The site considered here, on a HicA-family addiction module toxin from Thioalkalivibrio, posed a problem of mixed chemistry. Nonpolar side chains from a helix and neighbouring strands lay among lysines, an arginine and other polar groups, so a binder had to cover a greasy surface while accommodating the charges around it.

The target sequence was: MGFGANKRQVSHREFTRVLRHLGFEVNKKQGKGAHEKWVHPEFRGAKRVVLVSEHNQPFAKGILRAMIDQTGLKPQEFYRCLDDPKRAMEILER

The starting design, a 63-residue minibinder, was: DEIEIEAYNFIRANGITDKESLDWLIDTFLFMLAEGYPEEEVEKTVARKAEIIREEEEEEEEN

All structures and outcomes below came from prediction, and none was measured in a laboratory. The binder met the target through its second and third helices. Every substitution was made in the binder, and each variant was built on and compared with the baseline, the best design up to that point.

The first variant was W24R+E56P. Binder Trp24 had lain against target His35, Leu51, Ile63, Ala66, Met67 and Gln70, hydrogen bonding to the Leu51 backbone, while Glu56 rested on target Lys61, Gly62 and Arg65. If these substitutions were made, binding would probably be severely compromised. No reliable bound arrangement emerged. A charge on a largely nonpolar patch and a proline within a helix were both plausible causes.

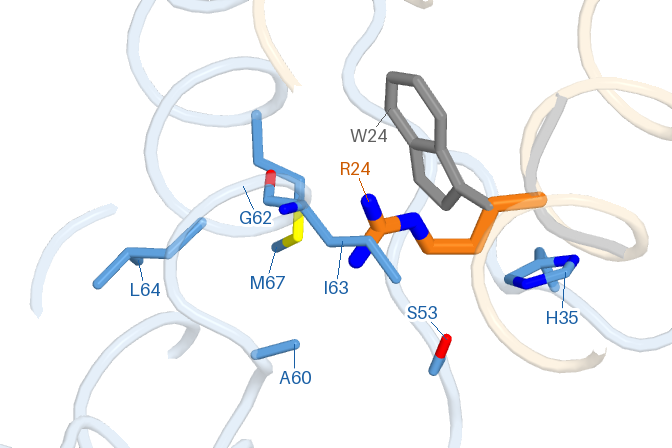
W24R laid onto the earlier design's pose, with the old side chain in gray, the new one in orange and target residues, including His35, Ile63 and Met67, in blue. Throughout, dashed lines are the polar contacts of just the one model drawn; a bond that most other predictions lack is treated as absent in the text.

In F31V+R48H+I53H, binder Phe31 had covered target Lys37 and Val49, Arg48 had grazed target Asp69, and Ile53 had sat against target Gly62 and Ile63. As far as binding goes, the set was predicted to be strongly detrimental. The complex could not be placed with confidence; a polar ring at position 53 may have suited its nonpolar surroundings poorly.

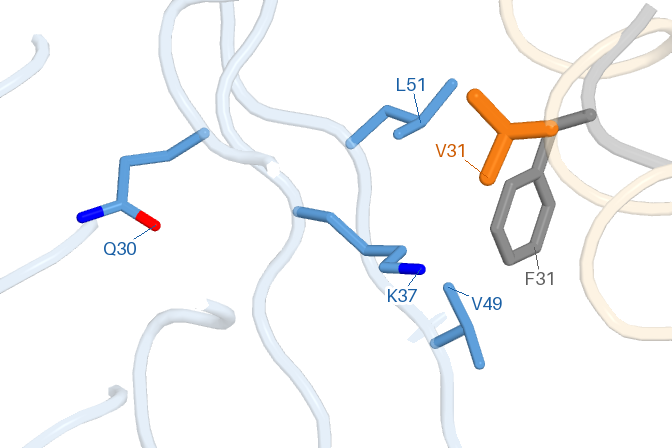
F31V with target Lys37, Val49 and Leu51.

I52P+I53Y altered adjacent isoleucines, the first touching target Arg65, Ala66 and Asp69 and the second Gly62 and Ile63. With the pair introduced, predicted affinity fell sharply, and no dependable pose remained. Proline probably disrupted the third helix, and tyrosine may have been too large so near the target backbone.

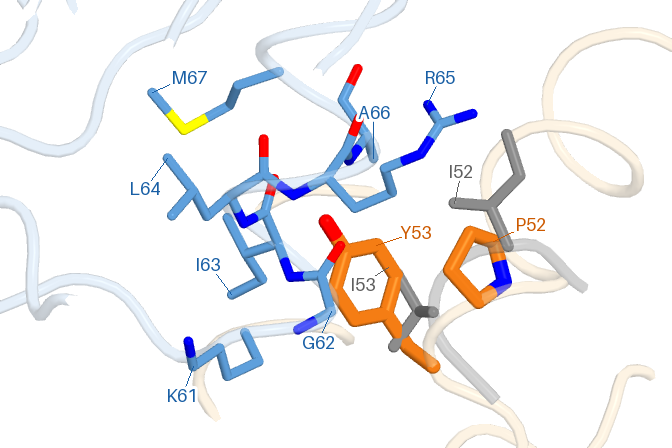
I52P+I53Y laid onto the earlier design's pose, beside target Gly62, Ile63, Arg65 and Ala66.

T28D+I52F+E56R replaced binder Thr28, which skimmed target Leu51 and Gln70, along with Ile52 and Glu56, both of which touched target Arg65. Were these made, binding would probably be greatly weakened. The docking was again uncertain. Arginine at position 56 would have faced target Lys61 and Arg65, suggesting repulsion, although the other substitutions could also have contributed.

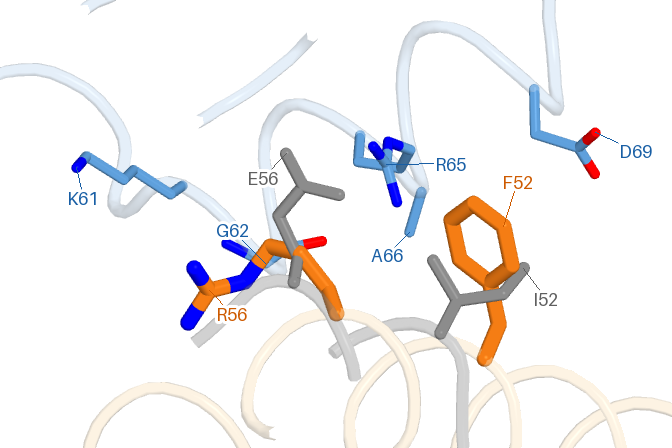
I52F+E56R with target Lys61, Arg65, Ala66 and Asp69.

F31L+I53T exchanged the ring over target Lys37 and Val49 and the isoleucine against target Gly62 and Ile63. For binding, the combination was computed to be highly detrimental. With no trustworthy pose the cause stayed open, but threonine would have brought a hydroxyl into a nonpolar contact.

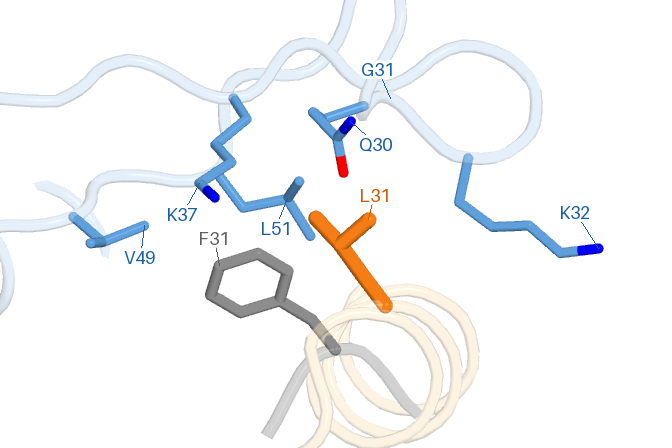
F31L with target Lys37, Val49 and Leu51.

In K49Q+E56G, binder Lys49 had leaned on target Gln70, and Glu56 on target Lys61, Gly62 and Arg65. With both introduced, predicted affinity rose greatly, and the variant became the baseline. Gln49 met target Ala66 and hydrogen bonded to Asp69, while Gly56 made only glancing contact. Elsewhere, binder Thr28 gained a hydrogen bond to target Gln70, Ile53 reached target Ala66, and Glu59 formed a salt bridge with target Lys61. Removing the side chain at 56 may have let the helices settle together, though its effect could not be separated from that of the glutamine.

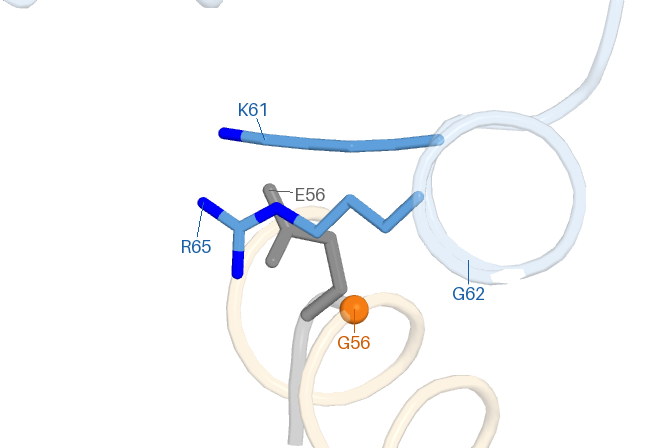
E56G with target Lys61, Gly62 and Arg65.

W24F+F31A+Y37F changed three aromatic residues. Trp24 occupied the nonpolar patch, Phe31 now covered target Lys37, Val39 and Val49, and binder Tyr37 lay on target Lys47 and Val49, hydrogen bonding to the Lys47 backbone. If these substitutions were made, binding would probably be improved, and all were carried forward. Phe24 and Phe37 kept their predecessors' packing without the hydrogen bonds, and Ala31 touched target Lys37 and Leu51. Binder Asp27 reached target Leu51, and Glu35 gained a salt bridge to target Lys37. Less bulk perhaps allowed the second helix to approach the target's strands.

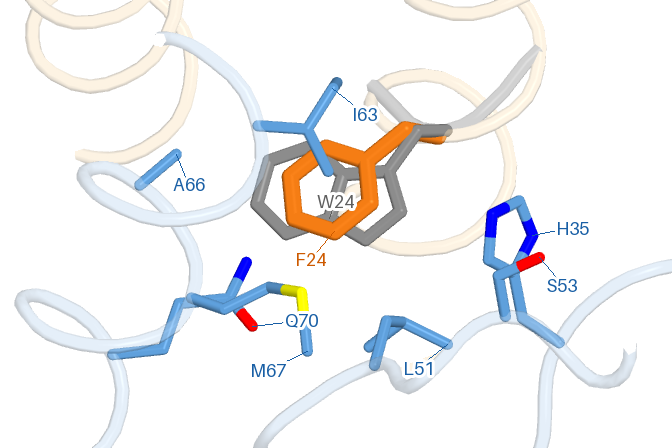
W24F with target His35, Leu51, Ile63, Ala66, Met67 and Gln70.

Before E20A+F24M+E59I, binder Glu20 touched target Ile63, Phe24 spanned the patch, and Glu59 had come to pair with target Arg65. As far as binding goes, the variant was predicted to be detrimental. Ala20 scarcely reached Ile63, Met24 lost target His35, Leu51 and Gln70, and Ile59 had no persistent partner. Reduced packing and the missing salt bridge probably shared responsibility.

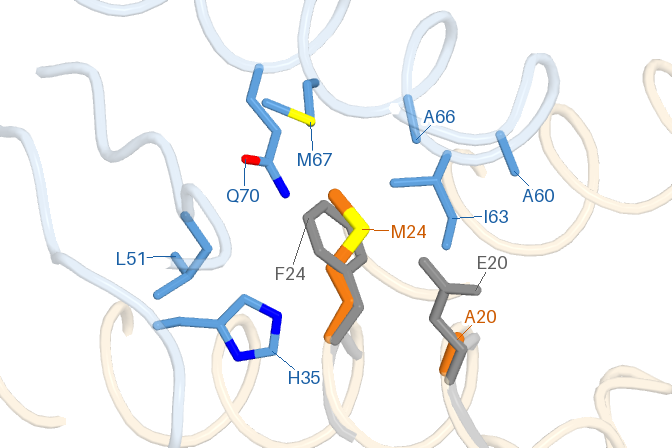
E20A+F24M with target His35, Leu51, Ile63, Ala66 and Met67.

K19P+I53V involved binder Lys19, which had no stable target contact, and Ile53, which rested on target Ala66. With these introduced, computed affinity rose, and the baseline adopted both. Pro19 stayed clear of the target, Val53 only brushed target Gly62 and Ala66, and Phe24 lost target Gln70. The contacts did not explain the gain. Proline may have stabilized the start of the second helix, or valine may have fitted a tight space more easily.

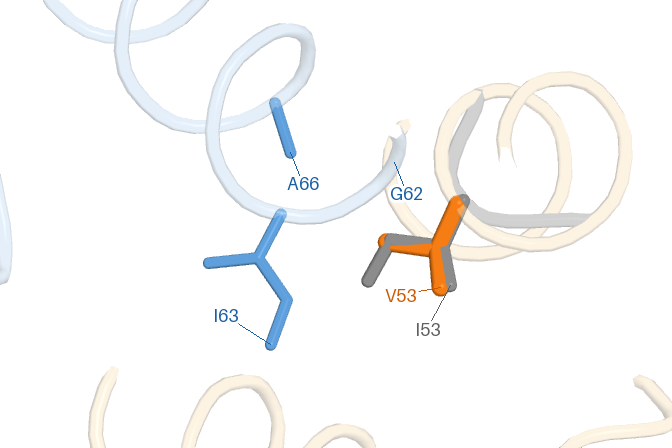
I53V with target Gly62, Ile63 and Ala66.

I52T+E59K replaced the isoleucine lying across target Arg65, Ala66 and Asp69 and the glutamate paired with Arg65. If the two were made, binding would probably be compromised. Thr52 no longer reached Asp69, Lys59 found no lasting partner, and binder Glu60 lost its hydrogen bond to the target Lys61 backbone. Charge reversal beside a basic surface was a likely contributor.

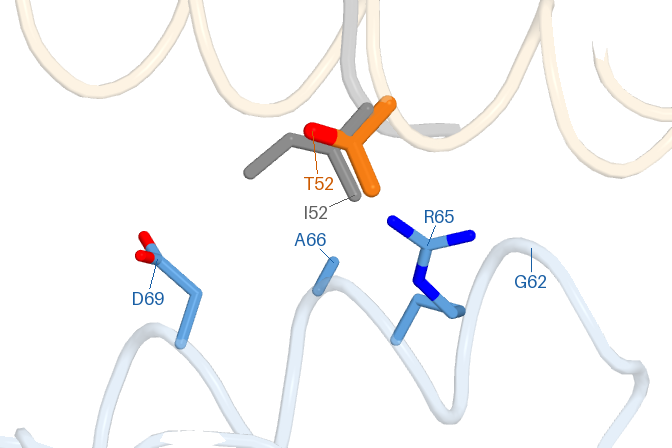
I52T with target Arg65, Ala66 and Asp69.

In F24L+E60R, binder Phe24 had touched target His35, Leu51, Ile63, Ala66 and Met67, while Glu60 packed against and hydrogen bonded to target Lys61. For binding, the pair was modelled as detrimental. Leu24 lost Ala66 and Met67, Arg60 made no steady contact, and binder Gln49 lost a hydrogen bond to the target Ala66 backbone. Leucine apparently underfilled the patch, and arginine may have been repelled by Lys61.

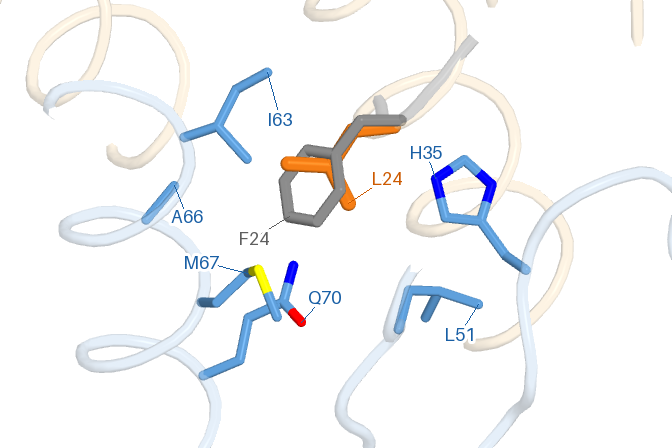
F24L with target His35, Leu51, Ile63, Ala66 and Met67.

D27E+R48K+Q49Y altered three polar contacts. Binder Asp27 hydrogen bonded to target His35 and touched Leu51, Arg48 formed a salt bridge with target Asp69, and Gln49 hydrogen bonded to target Ala66, Asp69 and Gln70. With these introduced, predicted affinity held roughly steady, and the baseline was retained. Glu27 kept the packing without the hydrogen bond, Lys48 preserved the salt bridge, and Tyr49 lay against the same residues but bonded only to Asp69. New packing by binder Phe24 on target Gln70 and by Val53 on target Ile63 may have offset the losses.

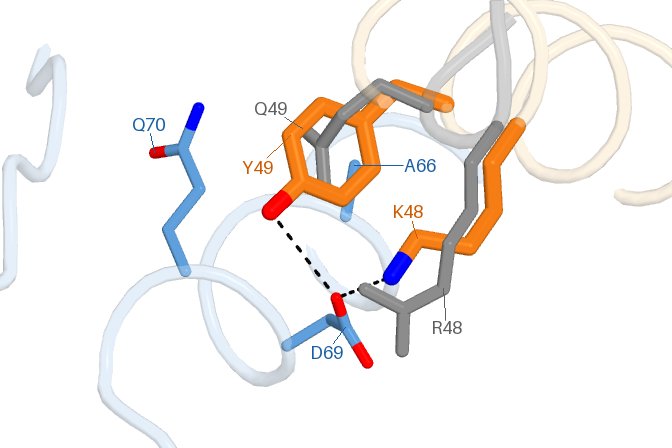
R48K+Q49Y with target Ala66, Asp69 and Gln70.

F24M+G56F removed the ring from the nonpolar patch and added one where glycine had just skirted target Lys61, Gly62 and Arg65. Were this exchange made, binding would probably be severely compromised. Phe56 did pack against those residues, but Met24 retained only target His35 and Ile63. The binder also lost Asp27's packing on target His35, Gln49's bond to the Ala66 backbone and Glu59's salt bridge to Arg65. Bulk at 56 may have wedged the helices apart, compounding the poorer coverage at 24.

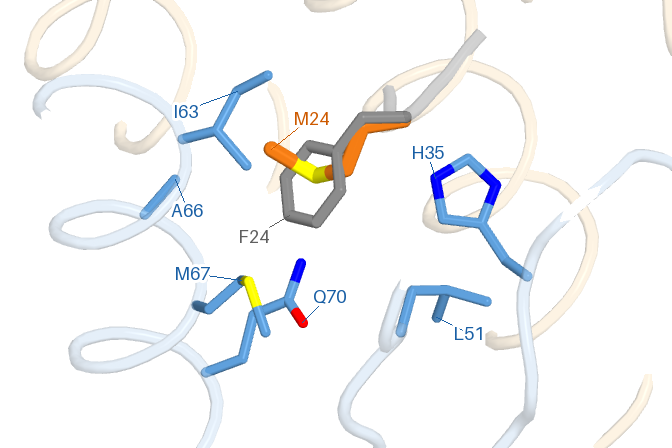
F24M with target His35, Leu51, Ile63, Ala66 and Met67.

D1S+I52L+N63Q changed both binder termini, neither in steady contact with the target, and the isoleucine on target Arg65, Ala66 and Asp69. As far as binding goes, the set was predicted to be beneficial, and it became the baseline. Ser1 remained free, Gln63 grazed target Lys61, and Leu52 kept Arg65 and Asp69 but left Ala66. Binder Gln49 gained packing on target Asp69 while losing its bond to the Ala66 backbone, and Val53 settled on target Gly62. Leucine's preference for helices may have helped, but these small shifts offered no clear explanation.

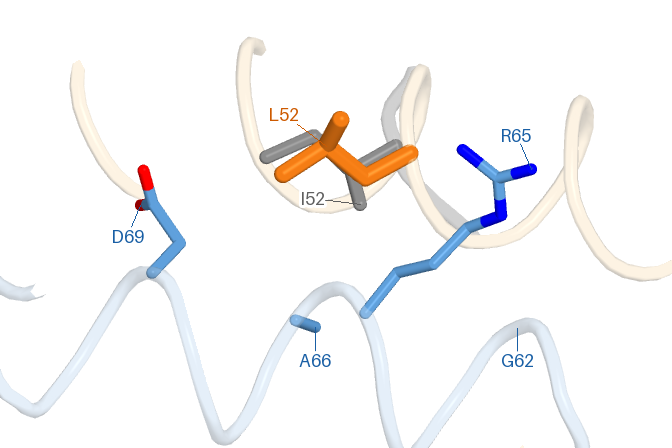
I52L with target Arg65, Ala66 and Asp69.

In A31V+E35P+E59I, binder Ala31 had touched target Lys37, and Glu59 had paired with target Arg65. Binder Glu35 had packed on target Val49 and formed salt bridges with target Lys37 and Lys47, plus a backbone hydrogen bond to the latter. With the substitutions introduced, modelled affinity fell. Val31 additionally reached target Val49 and Leu51, but Pro35 lost all steady contact, Ile59 hardly met Arg65, and binder Phe37 came away from target Lys47 and Val49. The added packing apparently could not offset the lost charge pairs and the release of the loop.

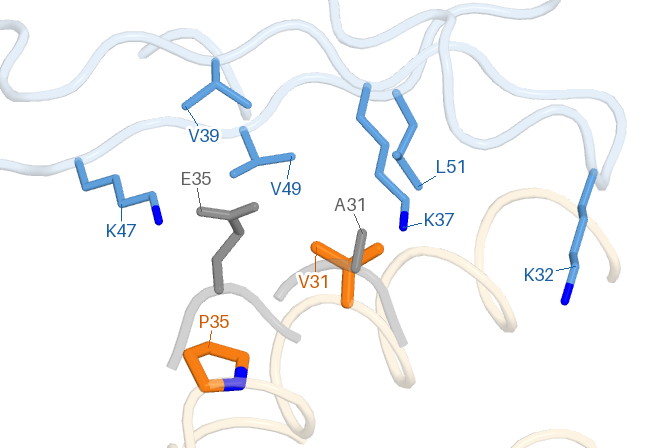
A31V+E35P with target Lys37, Lys47, Val49 and Leu51.

F24W+E35D+E59R returned tryptophan to the patch held by Phe24, shortened the glutamate between target Lys37 and Lys47, and reversed the charge paired with target Arg65. If these were made, binding would probably be compromised. Trp24 regained target Gln70 and the bond to the Leu51 backbone, and Asp35 kept both salt bridges but lost packing on target Lys37 and Val49. Arg59 had no stable partner, and binder Glu60 lost its bond to target Lys61. The charge reversal was a likely cause, so tryptophan itself could not be judged unfavourable.

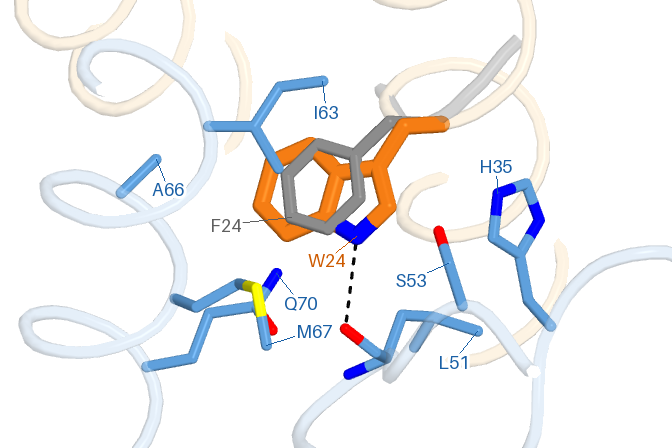
F24W with target His35, Leu51, Ile63, Met67 and Gln70.

The best design overall was the baseline established by D1S+I52L+N63Q, which also carried K19P+W24F+F31A+Y37F+K49Q+I53V+E56G. It was predicted to bind far better than the starting design, with a confidently modelled interface.

Its sequence was: SEIEIEAYNFIRANGITDPESLDFLIDTFLAMLAEGFPEEEVEKTVARQAELVREGEEEEEEQ

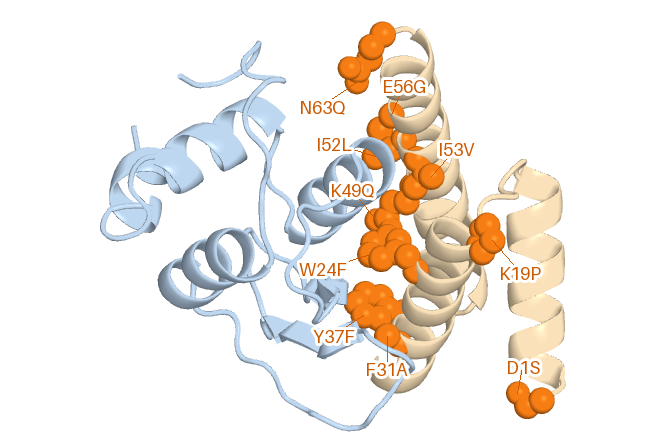
The whole final complex, with the target in pale blue, the binder in pale orange and side chains differing from the start as orange spheres.

Because substitutions always came in groups, the preferences at individual positions remained inferences. The predictions favoured an aromatic ring at binder position 24, spanning target His35, Leu51, Ile63, Ala66 and Met67. Around it they favoured compact residues, with alanine at 31, valine at 53 and glycine at 56, together with leucine at 52 against target Arg65 and Asp69 and phenylalanine at 37 against target Lys47 and Val49.

At the polar rim, the predictions favoured binder glutamates facing the target's basic residues: Glu35 at Lys37 and Lys47, Glu55 and Glu59 at Arg65, and Glu60 at Lys61. Target Asp69 was suited by a positive charge at binder position 48 and a neutral hydrogen-bonding side chain at 49, while binder Asp27 and Thr28 bonded to target His35 and Gln70, respectively. The features to avoid, on these predictions, were a charged or aliphatic residue at 24, polar residues at 53, bulk at 56, loss of the acid at 59 or 60, and proline at the contacting helical positions 35, 52 and 56.